The surface this binder covers, on a winged helix-turn-helix domain-containing protein from Bradyrhizobium, runs from a loop along one helix and onto the neighboring strands. The binder is an 82-residue minibinder with two main helices.

Target sequence: MLRRPRLLAPSVLSLGNVELHLGSNEAVVADTKILLRRREALILGALLMRRDRVITRAALIEEIYGFDDEIESNTLEAQVSRLRKKLLELGGDVEIRSMRGIGYILRLAPPR

Starting binder: PSIRDILMAIIRRKIARLERRLDALNREKEENEEAIAAAPAGSQQQQQLQARHRRLNGILAALYDEHDDLYNDLFEARDMPQ

The two are predicted to dock like this:
């Protein structure tokens, strides 16, 4: 009947002046094109899919590193630190905020 | 410069200093991991290096918590009205 095309799945996730191109690790931040590290791109994608909704640390680890992988301590936090730095340096209008003891949330900064 | 600009500059400087300390501690951790791998398995030397690894991870966890707090503070300052 109706073909619901899987071919029309979103290829770009965006919030504010930040875009992430799925299938590559390419992002655009305030009109600047950059290549993210794989883990950085996965974190940004997970946050963009859940804009304005908290994602727990455990859920992020599961999505980024897969099932039952033993992860070296502080690995997620190091990647979030790198991603935040890139977004801030390039003038991104989004904020990766920490919810102490829970996880992270991606929000659009208030209007300029 | 506005009060917002001044506050953001102070917080950015704190973040930069913390990031330098994180870099140094992560280098110590990497070196310690190499030493653990080189030590005889089950030796007292290896056990002492493994204890240091756990201590380094505890320090890093606290500093990453502080890093999260500083970024939250930075965003609060950025969001202040002019």
């Amino acid at each position: 009947m109706l073909r619901r095309p899987r071919l029309l799945a979103p290829s770009v996730l965006s919030l504010g002046n930040v875009e992430l191109h799925l299938g590559s690790n390419e992002a655009v931040v305030a009109d600047t094109k950059i290549l993210l590290r794989r883990r950085e791109a996965l974190i940004l994608g997970a946050l963009l899919m859940r804009r304005d909704r908290v994602i727990t640390r455990a859920a992020l680890i599961e999505e980024i590193y897969g099932f039952d992988d033993e992860i070296e301590s502080n690995t997620l936090e190091a990647q979030v630190s790198r991603l935040r730095k890139k977004l801030l340096e390039l003038g991104g209008d989004v904020e990766i905020r920490s919810m102490r003891g829970i996880g992270y949330i991606l929000r659009l900064a208030p209007p300029r | 410069p506005s009060i917002r600009d001044i506050l953001m500059a102070i917080i950015r400087r704190k973040i930069a200093r913390l990031e330098r300390r994180l870099d140094a501690l992560n280098r110590e951790k990497e070196e310690n991991e190499e030493a653990i791998a080189a030590a005889p398995a089950g030796s007292q030397q290896q056990q002492q290096l493994q204890a240091r690894h756990r201590r380094l991870n505890g320090i890093l966890a606290a500093l990453y918590d502080e890093h999260d707090d500083l970024y939250n503070d930075l965003f609060e300052a950025r969001d202040m009205p002019q």

The structures here are computed, not measured, so every effect on binding is a prediction too. All mutations are in the binder, and each candidate is built on, and compared with, the best design so far.

Q: Plainly put, does E19F+L60N help or harm binding?

A: It harms predicted binding badly. Binder E19, in the first helix, grazes target S81 and K85, while binder L60, in the second, grazes target N74. The candidate has no reliable docking position, and such light contacts do not explain so large a loss.

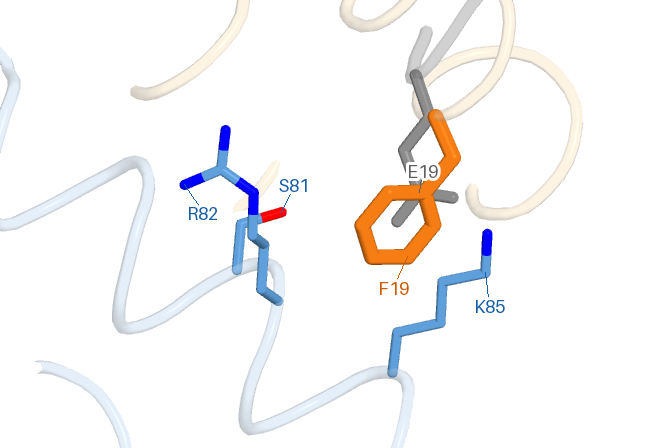
E19F near target S81, R82 and K85, with the old side chain gray, the new one orange and target residues blue. Here and below, any dashes link polar atoms that lie close in one sampled model; a bond that most other predictions lack is treated as absent in the text.

Q: Is it true that K29R+N72A would leave binding unaffected?

A: No, predicted binding drops sharply, with no dependable pose. In the start, binder K29 forms a salt bridge with target loop residue E72 and hydrogen-bonds to the backbone of S73. Binder N72 bonds to the backbone of target S98. Arginine keeps the charge but changes its reach, and alanine has no side chain for hydrogen bonding, so either could be responsible.

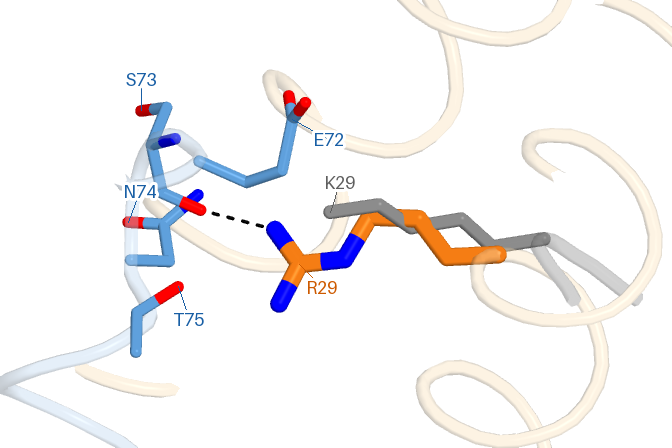
K29R beside target E72, S73, N74 and T75.

Q: Does D65A+Y71W weaken or strengthen the binder's grip?

A: It greatly weakens the modelled grip, leaving the placement uncertain. Binder D65 only brushes target R100, but binder Y71 lies against R84 and L88 on the target helix. Tryptophan may fit that spot poorly, though the lost acid could also matter.

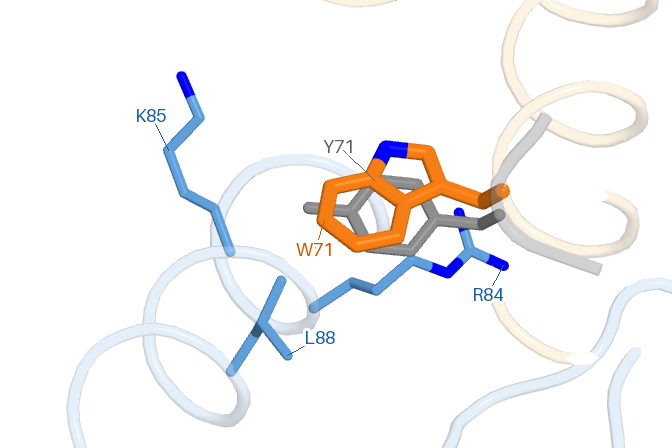
Y71W with target R84, K85 and L88.

Q: Does Y71F+N72T help or harm?

A: It does heavy harm in the prediction, and no convincing complex emerges. Phenylalanine removes the hydroxyl from the ring that rests on target R84 and L88. Threonine is shorter than asparagine and may not reach the backbone of target S98. The two effects cannot be separated.

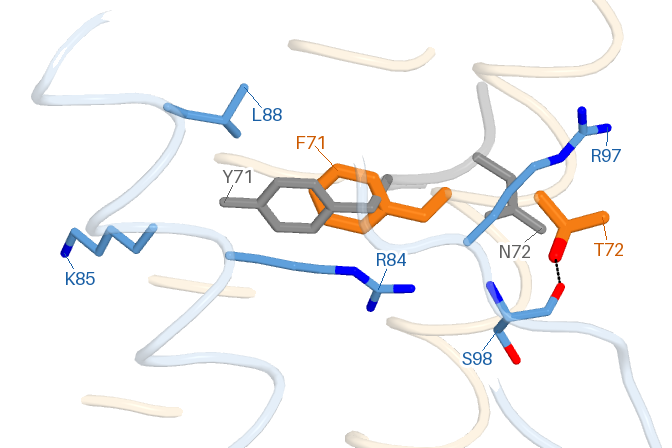
Y71F and N72T with target R84, K85, L88, R97 and S98.

Q: Would binding be the same with D68E+D79L?

A: No, it is expected to fall steeply, and the binder finds no trustworthy position. Binder D68 pairs with target R84 and hydrogen-bonds to S98 and Y104, an arrangement that glutamate's extra carbon could upset. Leucine at binder position 79 meanwhile gives up the charge that pairs with target R97.

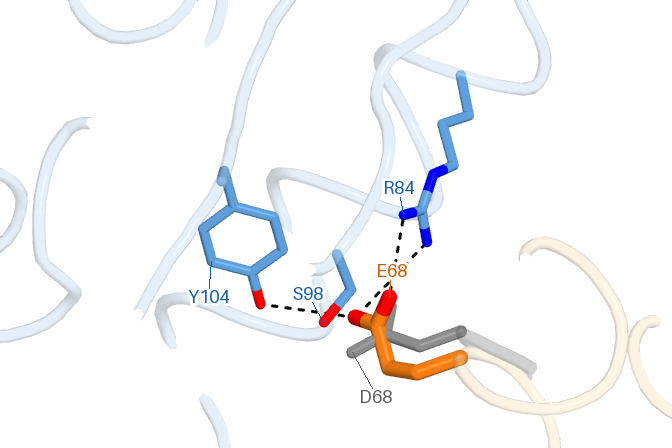
D68E among target R84, S98 and Y104.

Q: Could you tell me whether H53Q+R78K loosens or tightens the grip?

A: It loosens the predicted grip. Glutamine drops binder H53's hydrogen bond to target E72, and binder K29 and N57 lose their hold on that glutamate too. Lysine keeps binder R78's salt bridge with target E95 but not its bond to the G92 backbone. Similar polarity apparently does not guarantee the same geometry.

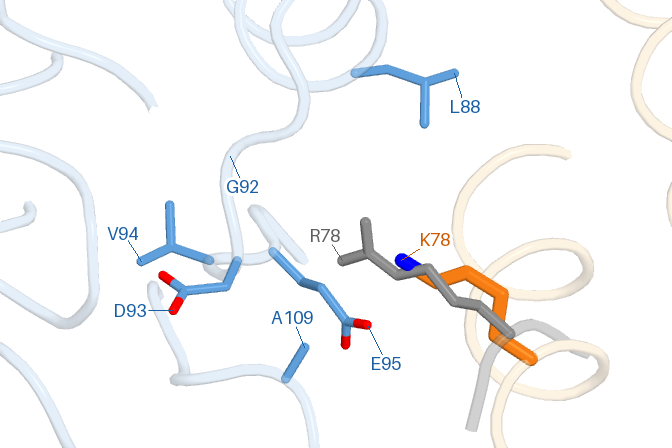
R78K near target L88, G92, E95 and A109.

Q: Is L60H+H67Y a help or a harm?

A: A large harm, as computed, with no credible pose. Binder H67 packs against and hydrogen-bonds to target S81, where tyrosine may be too bulky. Histidine also replaces the leucine that skims target N74, so the blame is unresolved.

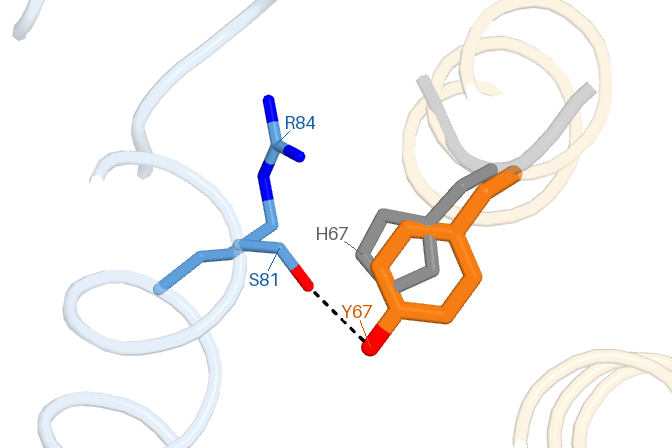
H67Y facing target S81 and R84.

Q: Is it true that E33Q+F75L makes no difference?

A: No, predicted binding drops. Glutamine turns binder E33's like-charge encounter with target E72 into a hydrogen bond, which looks favorable. But binder F75 spans target strand residues E95 and R97, and leucine reaches only E95. Binder D68, N72 and D79 also lose links to target Y104, S98 and R97, respectively. The ring may help seat this end of the helix.

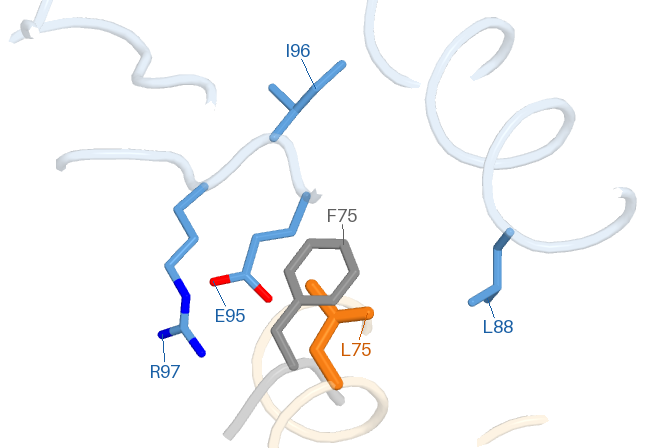
F75L beside target L88, E95, I96 and R97.

Q: Does E28I+D79A weaken or strengthen the grip?

A: It strengthens the predicted grip, and both mutations are carried forward. Binder position 28 has no lasting target contact before or after. Binder D79 pairs with target R97 but also sits near the negative E95, whereas alanine merely grazes P110. Relief from repulsion may outweigh losing that salt bridge and binder D68's bond to target Y104, though E28I could contribute indirectly.

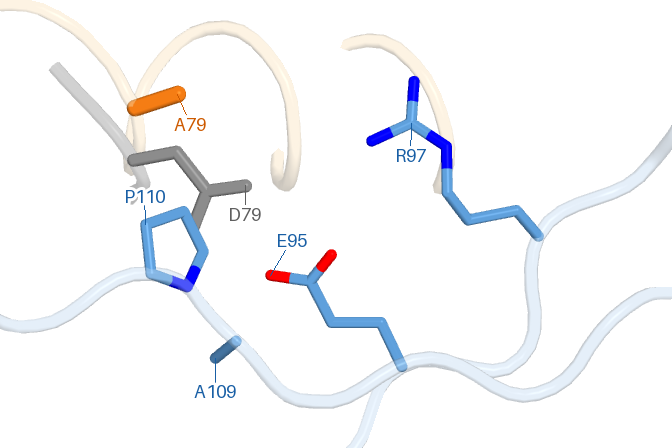
D79A near target E95, R97, A109 and P110.

Q: In plain terms, does E19W+F75R help or harm?

A: It harms predicted binding. Tryptophan gains packing against target R82 and K85, and some new contacts form along the target helix. Arginine still touches target E95 but brings positive charge near R97. Binder N72, E76 and R78 lose their links to target S98, R97 and E95, respectively, so damage along the strand seems to outweigh the gains.

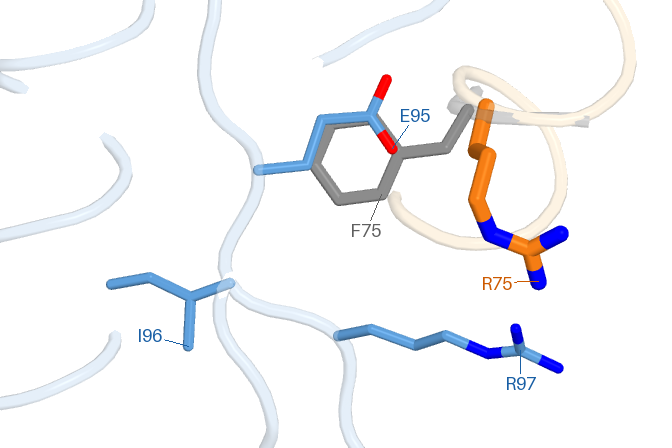
F75R with target E95, I96 and R97.

Q: Would R4E+H53L leave binding unchanged?

A: No, modelled binding declines. Binder position 4 loses a faint contact with target R112, and leucine cannot make H53's hydrogen bond to target E72. As with H53Q, binder K29 and N57 also lose contacts with E72, suggesting that the histidine helps organize this cluster.

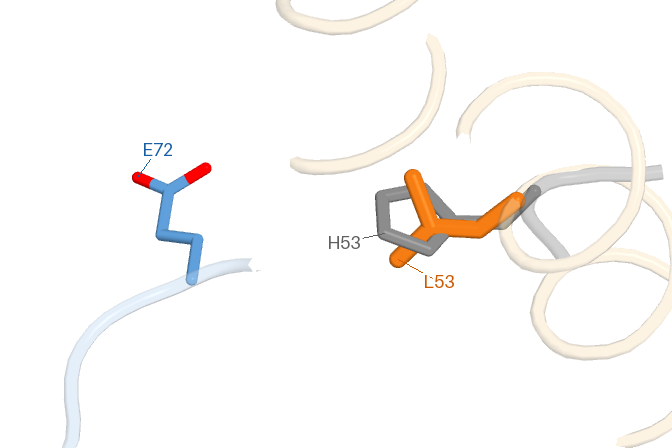
H53L near target E72.

Q: Can you advise whether Y71W+R78E weakens or strengthens the grip?

A: It severely weakens the computed grip, and no pose is reliable. Tryptophan again replaces the tyrosine on target R84 and L88. Glutamate reverses the charge that pairs with target E95, probably turning attraction into repulsion. Either could be enough.

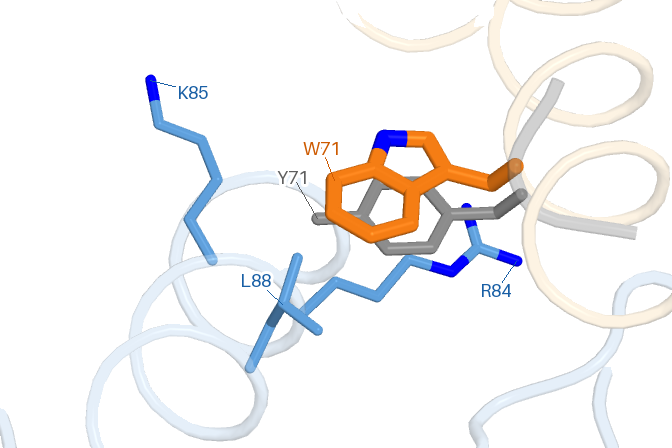
Y71W against target R84, K85 and L88.

Q: Does Y64I+R78F help or harm the binder?

A: It harms predicted binding greatly, leaving the docking in doubt. Binder Y64 covers target N74, E77 and A78, where the loop meets the helix, and branched isoleucine lacks its flat face. Phenylalanine also cannot supply binder R78's salt bridge with target E95.

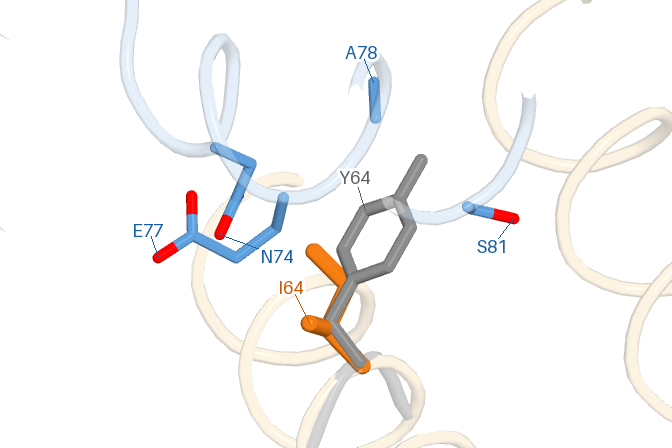
Y64I with target N74, E77, A78 and S81, the candidate laid onto the earlier design's pose.

Q: Is binding indifferent to E19R+L60H?

A: No, predicted binding falls a long way. Arginine packs against target K85 but puts two positive charges together. Histidine gains a hydrogen bond to target N74, yet binder K29 and N57 lose contacts with nearby target E72. The new bond may come at the expense of the existing loop network.

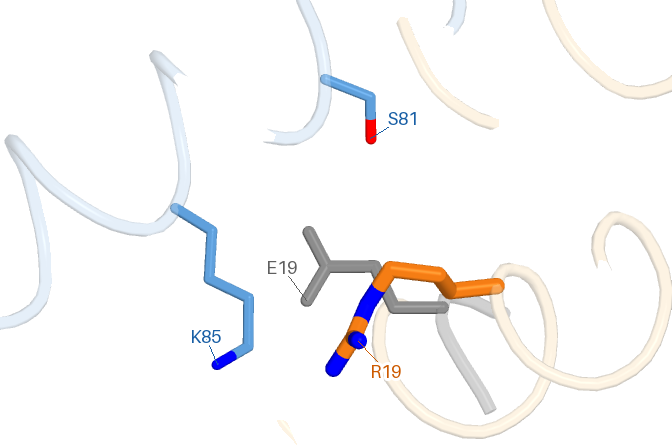
E19R beside target S81 and K85.

Q: Is the grip weaker or stronger with H67N+A79I?

A: Stronger, by prediction, and this becomes the best design so far. Asparagine trades the histidine's contacts with target S81 for a hydrogen bond to R84. Binder Y64 now packs against target S81, binder E19 against K85, and binder L74 against E95. The smaller residue may let the helices settle together. Isoleucine makes no persistent target contact, but its share is unknown.

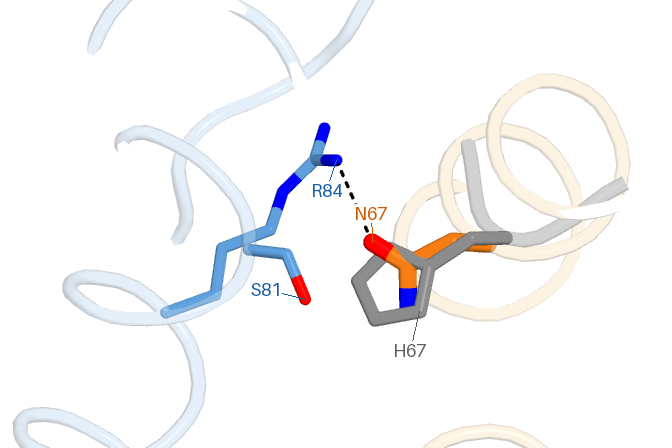
H67N facing target S81 and R84.

Q: Simply put, does I3R+Q46H help or harm?

A: It helps predicted binding, and both mutations are kept. Binder position 3, in the first helix, and position 46, in the second, have no steady contact with the target in either version. The contacts therefore do not explain the gain.

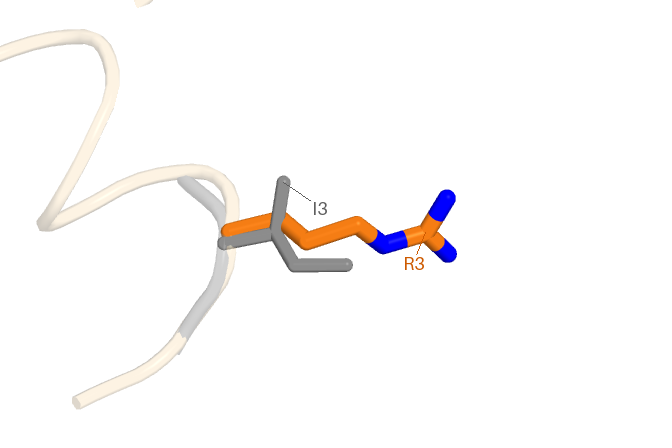
I3R, with no target residue close enough to be drawn.

Q: Is it true that Y71F+F75Q would leave binding as it is?

A: No, a large drop is predicted. Phenylalanine at binder position 71 still packs against target R84 and L88. Binder F75 by now covers target E95, R97, R107 and A109, while glutamine bonds to E95 and touches P110. Binder R78 loses its hold on target G92 and E95. The visible damage centers on position 75, though the missing hydroxyl is not cleared.

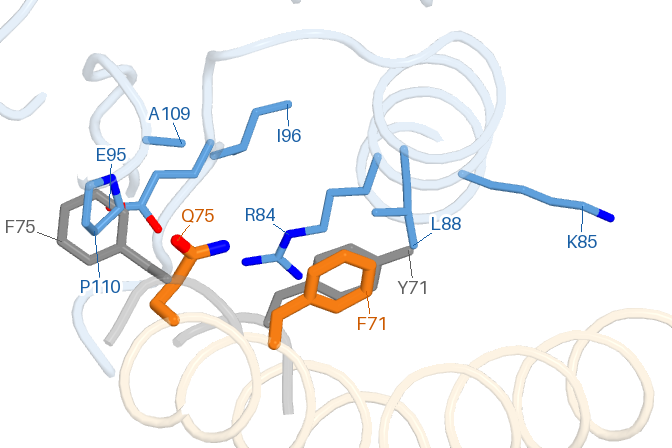
F75Q and Y71F with target R84, L88, E95, A109 and P110.

Q: Would R12K+Y64W weaken or strengthen the grip?

A: It weakens the expected grip considerably. Lysine still packs against target L88, and tryptophan covers target N74, E77, A78 and S81 as tyrosine does. However, binder N67 loses its bond to target R84, and binder Y71 leaves L88. The larger ring may nudge the helix out of place.

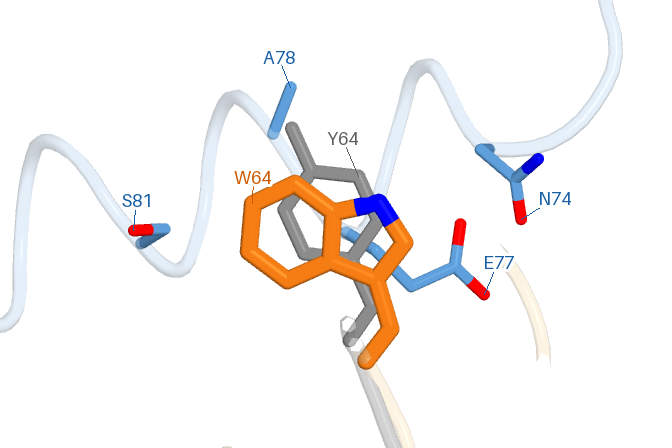
Y64W over target N74, E77, A78 and S81.

Q: Does K29S+Y64N help or harm?

A: It harms predicted binding heavily, and the binder docks differently. Serine gives up the lysine's links to target E72 and S73 and bonds to R82. Asparagine swaps the tyrosine's broad packing for a bond to target S81 and contact with R84. Shortening both side chains plausibly removes what holds the binder at the loop.

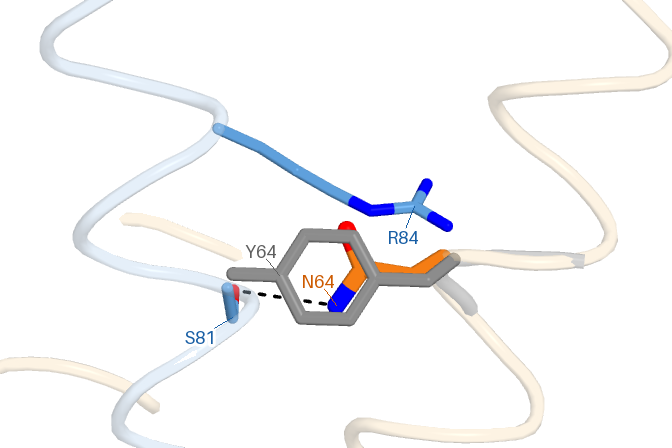
Y64N with target S81 and R84, the old binder laid onto the new pose.

The best design overall is the one completed by I3R+Q46H. It differs from the start by I3R+E28I+Q46H+H67N+D79I, has a confidently modelled interface, and is predicted to bind far better.

Final binder: PSRRDILMAIIRRKIARLERRLDALNRIKEENEEAIAAAPAGSQQHQQLQARHRRLNGILAALYDENDDLYNDLFEARIMPQ

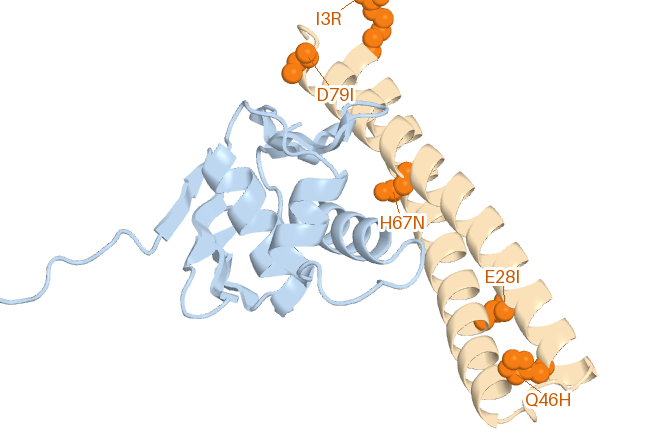
The final complex, with the target pale blue, the binder pale orange and side chains that differ from the start as orange spheres.

What does this target want from a binder? Because the mutations come in pairs, single-position preferences are inferences. At the target loop, the predictions favor binder K29, H53 and N57, a positive charge and hydrogen-bond donors gathered around target E72, with leucine kept at binder position 60.

Along the target helix, they favor tyrosines at binder positions 64 and 71, since every candidate replacing either one fares far worse. Between them, compact polar side chains suit target R84: asparagine at binder position 67 and aspartate at 68, which also bonds to target S98.

On the strands, the predictions favor binder N72 for the backbone of target S98, the broad nonpolar ring of binder F75, and binder R78 for target E95 and the nearby backbone. Binder E76 pairs with target R97, while binder position 79 does well uncharged.

The predictions argue against placing like charges near target K85, E95 or R97, resizing the well-seated aromatic rings, and gaining a new contact at the cost of an established network.